Mutating a nanobody against a YokE-like PH domain

The target was a YokE-like PH domain-containing protein from Chloroflexota, or possibly one domain of it: MATSFAETLDQVIVLFQAAFSHPVILRREERPQVAILEMSGDYGLCQVHLREIWRADGSRKYAYYVLNQSNIIVGFDNAADPRALRLKYGKDFVLHRLELIPHYHTEDKSTIELTQEMDCAAFIAWLKNNLPYVSNSGE

The starting binder was a 116-residue nanobody: QVQLQESGGGLVQPGGSLRLSCAASGDISHYVIAGWYRQSPGKQRELVATILGFGGPMHVYSVKGRFTISRENAKNAWYLQMNSLKPEDTGVYYCHALLVNLGASWGQGTQVTVSS

Computed backbone of the complex, before any changes:
């Protein structure tokens, strides 16, 4: 059976709320052709921001940011960034300029590299494996 | 993964100081995080100090005011200065570095023992 937008949104919200302290739903919209979720929360010294956009055609656009003091430490997203497209397609990247392409970047975007596609669970696992942090009480 | 080598651990009396060093293979200007964790007997590894955004705008954090983290790009190294040491600071100290696509790298650990 296909998972509805409402079920998909709720699953991500539950994962986010379990993983991060002080979770906030910044945006939740549900329409027949699109669902949108934005959340923020705390992870040790850092803040995390999640954006998910699901479309009825099965496509998904995402952005997961790890921040400290409003500065991006690392961002994972699949936006059609020309620099990420050039890494994959070289000079032919203009033929693909609307293609969603998984990548990460730093705040100044001087570092950008291709990644595998991520979802919320993968992002949480990546954080915990690579930036272990003993959180304060109240998590 | 890059290779990390700690040095500077040892036995010290309460109130003493130690300076830990971490030397990394290769250029550290592309790291996003570099730091220090410690593990006391029977406890999980915990963060001590970190530099976030190591290759760009730098944000430094230390769990205790007695501990200061710094970096030296020319030597591909970062340091933990520990002052006014207490017996509770006893443990194995690990350096930690993160390159996003390679994942976290950990040193082998250096023992710090604070005892009279």
């Amino acid at each position: 059976m296909a998972t509805s937008f409402a079920e998909t949104l709720d699953q991500v919200i539950v994962l986010f709320q379990a993983a991060f302290s002080h979770p906030v739903i910044l945006r939740r919209e549900e329409r027949p052709q699109v669902a949108i979720l934005e959340m923020s929360g705390d992870y040790g010294l850092c803040q995390v921001h999640l954006r998910e956009i699901w479309r009825a055609d099965g496509s998904r656009k995402y952005a997961y940011y790890v921040l400290n003091q409003s500065n991006i430490i690392v961002g994972f997203d699949n936006a059609a960034d020309p620099r990420a497209l050039r890494l994959k397609y070289g000079k032919d990247f203009v033929l693909h300029r609307l293609e969603l392409i998984p990548h990460y970047h730093t705040e100044d975007k001087s570092t950008i590299e291709l990644t595998q596609e991520m979802d919320c669970a993968a992002f949480i696992a990546w954080l915990k494996n690579n930036l272990p942090y003993v959180s304060n009480s109240g998590e | 993964q890059v290779q990390l080598q700690e040095s500077g651990g040892g036995l010290v009396q309460p109130g003493g100081s130690l300076r830990l060093s971490c030397a990394a293979s290769g250029d550290i200007s592309h790291y996003v995080i570099a730091g220090w964790y410690r593990q006391s007997p029977g406890k999980q590894r915990e963060l001590v100090a970190t530099i976030l955004g190591f290759g760009g705008p730098m944000h430094v954090y230390s769990v205790k005011g007695r501990f200061t983290i710094s970096r030296e790009n020319a030597k591909n190294a970062w340091y933990l200065q520990m002052n006014s040491l207490k017996p509770e600071d006893t443990g194995v100290y690990y350096c930690h570095a993160l390159l996003v696509n390679l994942g976290a790298s950990w040193g082998q650990g250096t023992q710090v023992t604070v005892s009279s």

The site on the target combined strand residues (C46, N68, I73, V74, F76, Y104, T106), a helix bearing W126 and N130, and loops containing L45 and L131 through V134. Numbering is sequential along each chain, with no antibody scheme. All structures and outcomes here were computed rather than measured, so real binding may differ. Each mutant was built from the best nanobody so far, called the reference, and compared with it.

The first mutant combined L52F and M58K in CDR2. L52 lay against target N68 and I73, while M58 had no steady contact. In summary, the pair was a large predicted improvement and became the reference. The pose shifted, F52 added target C46 to its contacts, and K58 lay along target L45 and hydrogen-bonded to N68. The ring may have filled the space better while lysine supplied both a greasy stem and a polar tip, but their shares could not be separated.

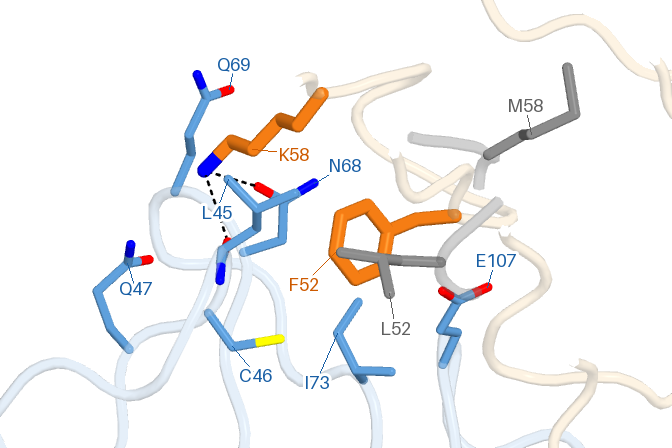
L52F and M58K near target L45, C46, N68 and I73, with old side chains gray, new ones orange and target residues blue. These views use one predicted model apiece and draw its polar contacts as dashes; the discussion ignores those that don't recur across predictions.

Next came G53A in CDR2 and A104D in CDR3. G53 grazed target E107, and A104 rested on target N130, hydrogen-bonding to it through the backbone. Versus the reference, this mutant was predicted to bind far more weakly and was dropped. It had no reliable pose to inspect. Aspartate may have fitted poorly against the helix, or CDR2 may have needed glycine's flexibility.

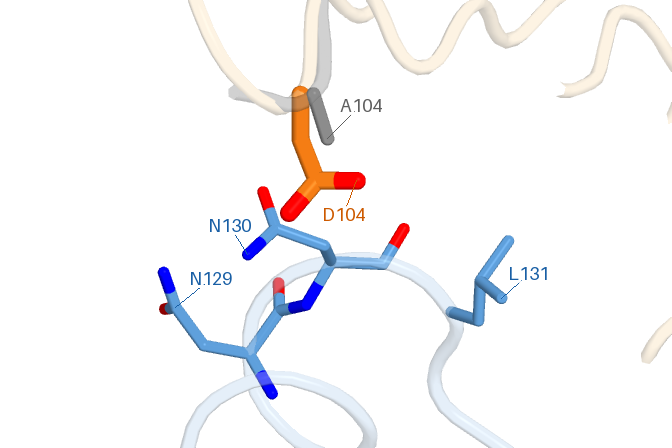
A104D laid onto the reference pose, near target N129, N130 and L131.

I33W, G55Q, V100I and N101Y spanned all three CDRs. I33 touched target I73 and L131, G55 brushed target N68, V100 met target V74, F76 and Y104, and N101 hydrogen-bonded to target Y104 and E113. The predicted binding verdict was strongly unfavorable, and the reference stayed. The mutant could not be placed with confidence. Crowding by the new aromatic rings was one possible cause.

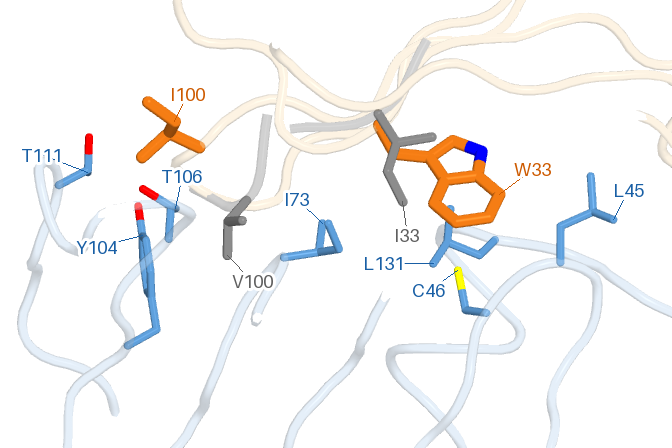
V100I and I33W laid onto the reference pose, near target I73, Y104 and L131.

V32L in CDR1 was paired with G103K in CDR3. V32 sat against target I73 and T106, and G103 only skimmed target N130. The result was a predicted improvement, and both mutations were carried forward. Neither position changed partners, but binder L102 took over target V74 and F76 from binder V100, whose backbone now hydrogen-bonded to target Y104. The gain may have come from this resettling of CDR3.

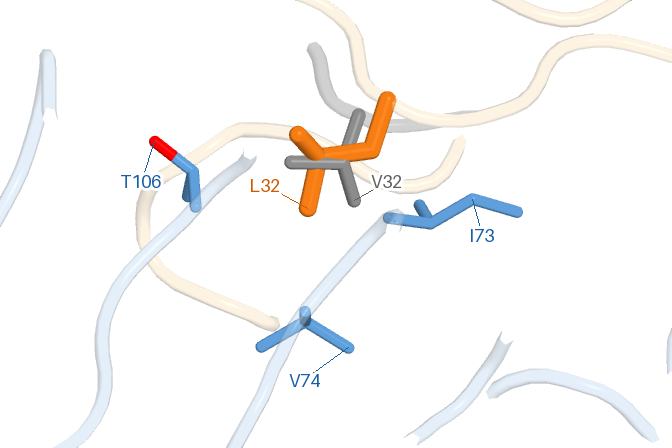
V32L beside target I73, V74 and T106.

G55N and L98E changed the glycine near target N68 and a CDR3 leucine that rested on target W126 and L131. Against the reference, modelled binding was far weaker, and the pair was discarded. No dependable pose emerged. Burying a charge against those hydrophobic residues would probably be costly, though losing the glycine could also have mattered.

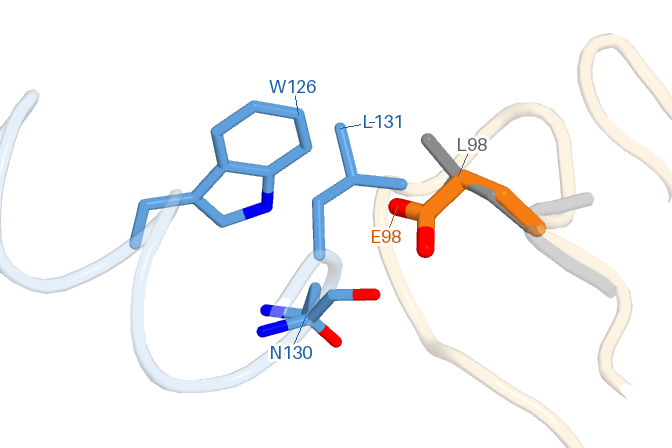
L98E laid onto the reference pose, near target W126, N130 and L131.

T50S and K58R altered two CDR2 residues that touched target L45, with K58 also hydrogen-bonding to target N68. For this pair, the predicted verdict was neutral, so the reference was unchanged. R58 kept both of lysine's contacts, while S50 drew back from target L45 and binder F52 picked it up. Arginine apparently did the same job as lysine.

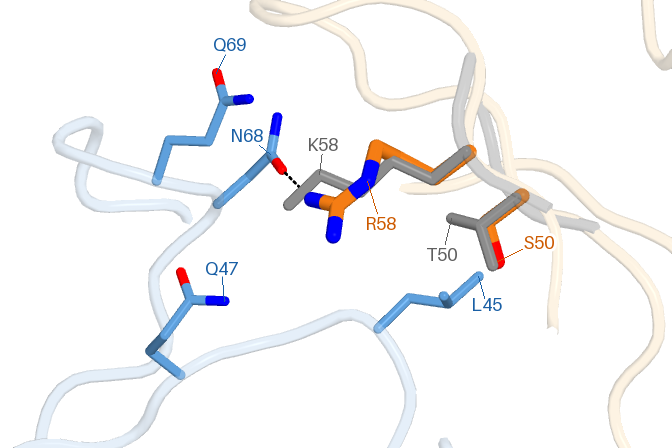
K58R and T50S near target L45, Q47, N68 and Q69.

G55S and L98A again replaced the glycine beside target N68 and the leucine on target W126 and L131. This amounted to a large predicted setback, and neither was kept. In a shifted pose, A98 touched target N130 instead, S55 had no steady partner, and binder L32 and I33 both left target I73. Alanine was probably too short to cover the hydrophobic patch, although the glycine's role was again unresolved.

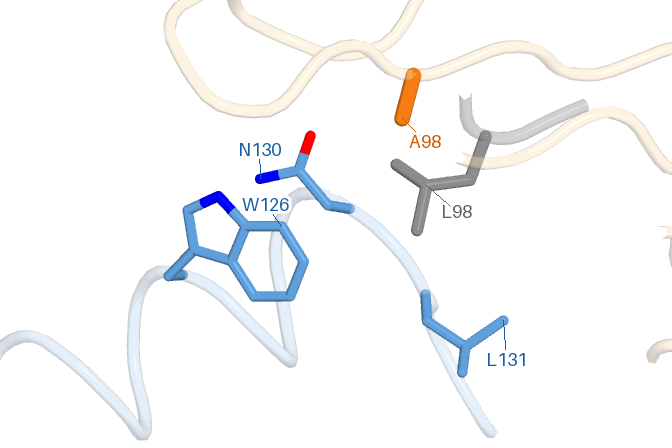
L98A beside target W126, N130 and L131.

F52S and A104L replaced the ring on target C46, N68 and I73 and the alanine on target N130. Compared with the reference, the mutant was expected to bind far more weakly and was set aside. Its pose was too uncertain to interpret. Serine may have left a gap, and leucine may have been too large beside the helix.

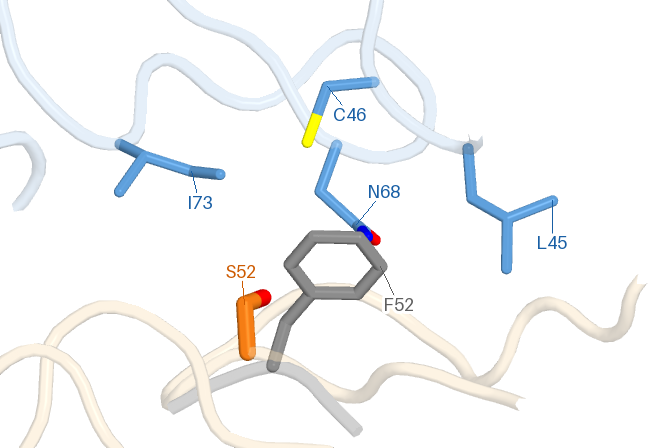
F52S near target L45, C46, N68 and I73.

F52W and F54M changed that same ring and a nearby CDR2 phenylalanine that lay on target E107. Here the computed verdict was unfavorable, and the reference held. M54 still touched target E107, while W52 kept target N68 and I73 but lost C46. The larger indole may not have seated as well as a phenyl ring.

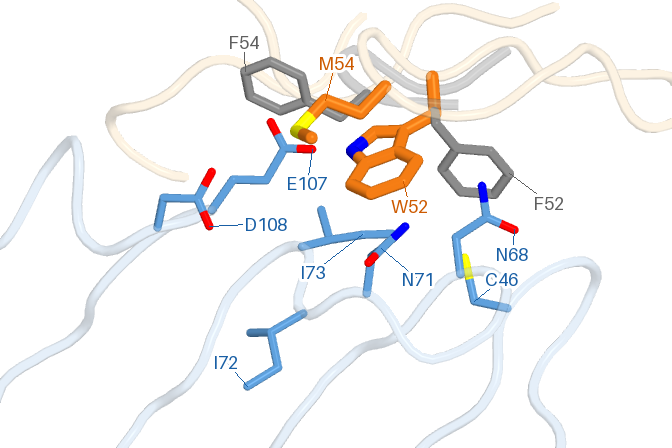
F52W and F54M near target C46, N68, I73 and E107.

I33L, F54S, G56D and N101T came together. I33 touched target I73 and L131, F54 lay on target E107, G56 had no steady contact, and N101 by now only grazed target Y104. Overall, this was a predicted improvement, and all four entered the reference. D56 hydrogen-bonded to target N68 in place of binder K58. L33 kept only target L131, S54 skimmed target N68, and T101 remained marginal. A carboxylate suits an asparagine's amide, which may have helped, but no mutation was tested alone.

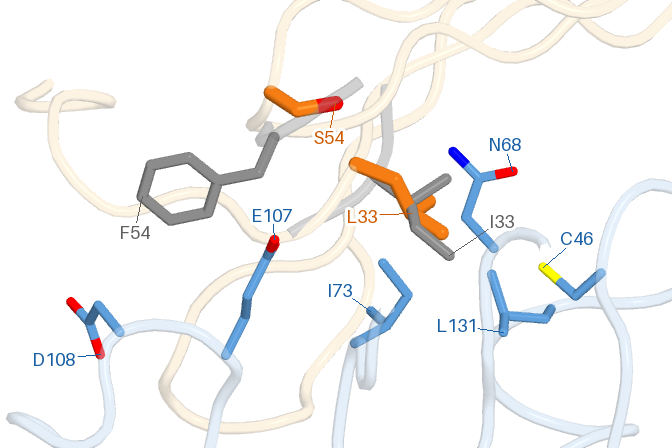
I33L and F54S near target N68, I73, E107 and L131.

T50Y and H59N changed two CDR2 residues in light contact with target L45. Relative to the reference, predicted binding was far weaker, and the mutant was dropped. N59 hydrogen-bonded to target N68 and Q69, while Y50 only brushed target L45 and P132. The pose moved, costing binder Y37 its hydrogen bond to target P132 and binder L47 its contacts with target L45 and Y133. Tyrosine's bulk may have displaced the framework.

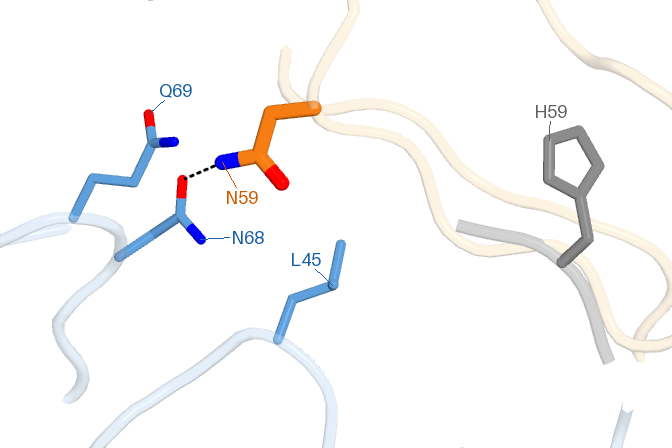
H59N near target L45, N68 and Q69, with the old binder laid onto the new pose.

D56N and A104G altered the hydrogen-bond partners of target N68 and N130, respectively. The modelled binding verdict was neutral, and neither was adopted. Both bonds survived, although G104 lost alanine's packing and binder L98 slipped off target L131. Binder K58 regained its bond to target N68. The charge at binder position 56 thus seemed dispensable.

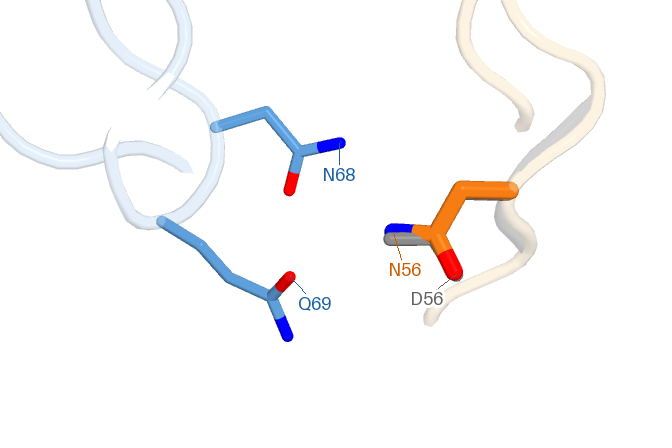
D56N beside target N68 and Q69.

F52Y and T101P changed the ring on target C46, N68 and I73 and a CDR3 residue that grazed target Y104. The upshot was a predicted setback, leaving the reference in place. Y52 kept its packing and added a hydrogen bond to the backbone of target L45. However, binder V100 and L102 lost their backbone bonds to target Y104 and W126. Proline may have distorted the loop between them, though a cost from tyrosine could not be excluded.

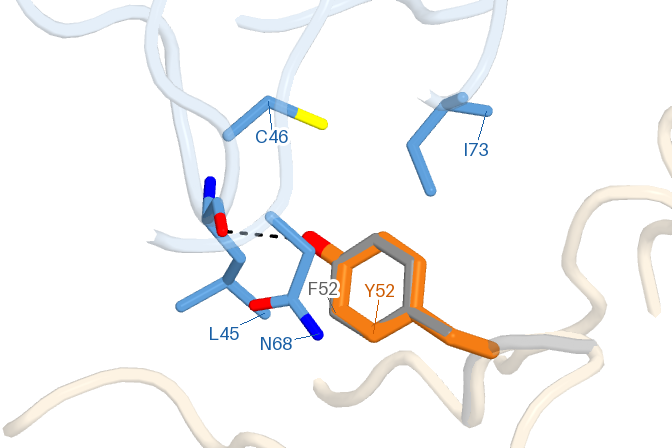
F52Y beside target L45, C46, N68 and I73.

L33F, V100T, L102F and K103F followed. L33 touched target L131, V100 bonded to target Y104, L102 nestled among target V74, F76, Y104 and W126, and K103 skimmed target N130. Versus the reference, the mutant was computed to bind far more weakly and was rejected. F33 added target C46 and I73, T100 added target T111, and F103 had no steady partner. F102 kept its packing, but its backbone bond to target W126 vanished, as did binder A104's to target N130. The extra bulk may have pushed CDR3 out of position along the helix.

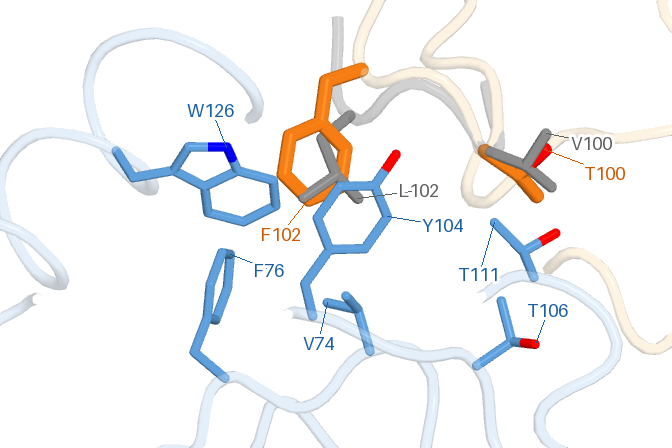
L102F and V100T near target V74, F76, Y104, T111 and W126.

L33E and L102G replaced the leucine on target L131 and the one among target V74, F76, Y104 and W126. The predicted verdict was strongly unfavorable, so both leucines stayed. G102 made backbone bonds to target Y104 and W126 but lost all the side-chain packing, and E33 still lay against target L131. An uncovered hydrophobic patch and a charge on a greasy surface were both plausible costs.

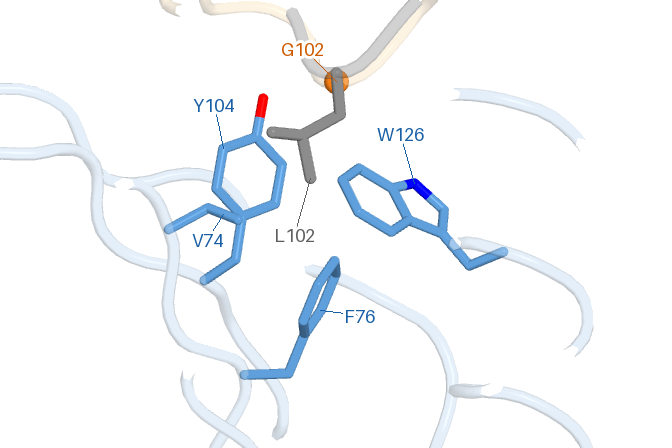
L102G beside target V74, F76, Y104 and W126.

T50P and H59A returned to the two residues that brushed target L45. In sum, they were a large predicted setback and were not retained. P50 settled against target L45 and A59 had no steady contact. Binder L32, L47 and D56 lost their contacts with target T106, Y133 and N68, respectively. Proline lacks a backbone NH and may have disturbed the strand leading into the loop.

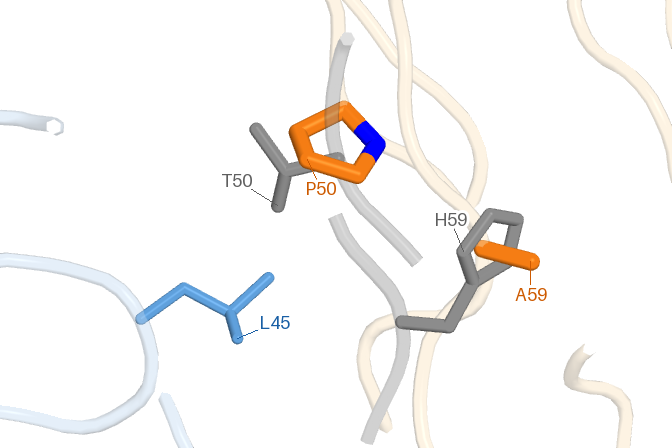
T50P and H59A near target L45.

L32R, T50R, K58T and V100K were made together. L32 lay on target I73 and T106, T50 grazed target L45, K58 rested on it, and V100 bonded to target Y104. Against the reference, expected binding was far weaker, and the set was dropped. R32 lost target I73, R50 reached target L131, T58 kept target L45, and K100 lost the backbone bond. Binder D56 also released target N68. Long, charged side chains at binder positions 32 and 50 probably suited this hydrophobic surface poorly.

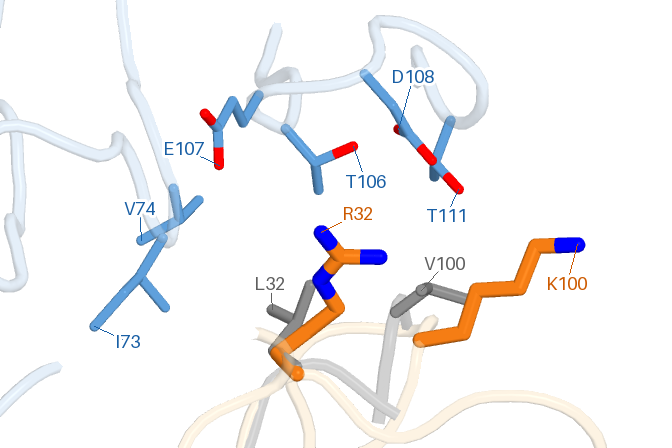
L32R and V100K near target I73, V74, T106 and T111.

V100R and K103Q changed the valine whose backbone bonded to target Y104 and the lysine skimming target N130. Looking at this pair, the predicted verdict was neutral, and the reference stood. R100 preserved the backbone bond and added a hydrogen bond to target S110, while Q103 stayed peripheral. Neither original side chain appeared essential.

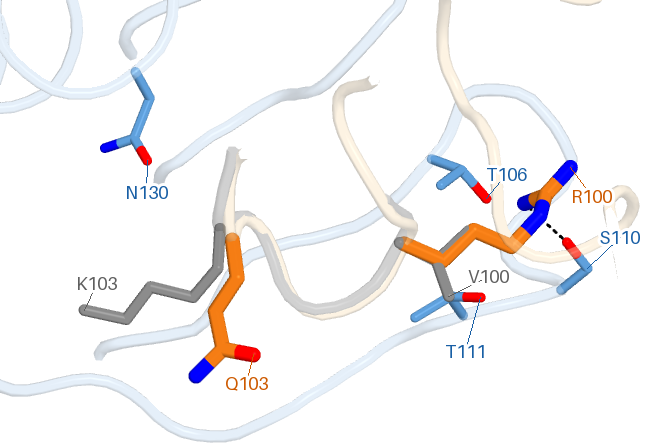
V100R and K103Q near target S110, T111 and N130.

The best design overall carried V32L, I33L, L52F, F54S, G56D, M58K, N101T and G103K. It was predicted to bind far better than the start, with a confidently modelled interface. Its sequence was: QVQLQESGGGLVQPGGSLRLSCAASGDISHYLLAGWYRQSPGKQRELVATIFGSGDPKHVYSVKGRFTISRENAKNAWYLQMNSLKPEDTGVYYCHALLVTLKASWGQGTQVTVSS

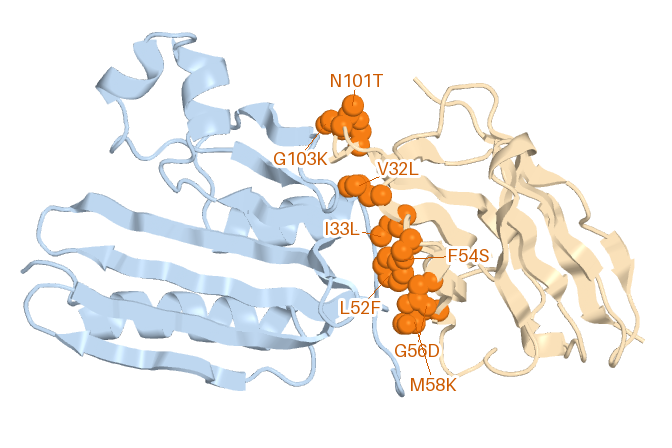
The final complex, with the target pale blue, the binder pale orange and side chains that differ from the start as orange spheres.

For this target, the predictions favored medium-sized hydrophobic side chains at the heart of the interface. Binder F52 covered target C46, N68 and I73, and binder L102 sat among target V74, F76, Y104 and W126. Binder leucines 32, 33 and 98 together covered target I73, T106, W126 and L131. Around them, binder L47, K58 and V60 met target L45, and framework Y37 and W106 held target P132. Hydrogen bonds completed the fit: binder aspartate or asparagine 56 to target N68, binder Y37 and H96 to the target backbone, and the CDR3 backbone to target Y104, W126 and N130.

Because mutations always came in groups, the rules for single positions remain inferences. On the binder, the predictions favored threonine or serine at 50 and alanine or glycine at 104, and they tolerated arginine at 58 and 100. They disfavored mutants that charged or shortened the contact leucines, put aromatics at 33 or 102, replaced F52, introduced proline at 50 or 101, or removed glycine 53 or 55. Extra contacts did not make up for losing backbone hydrogen bonds.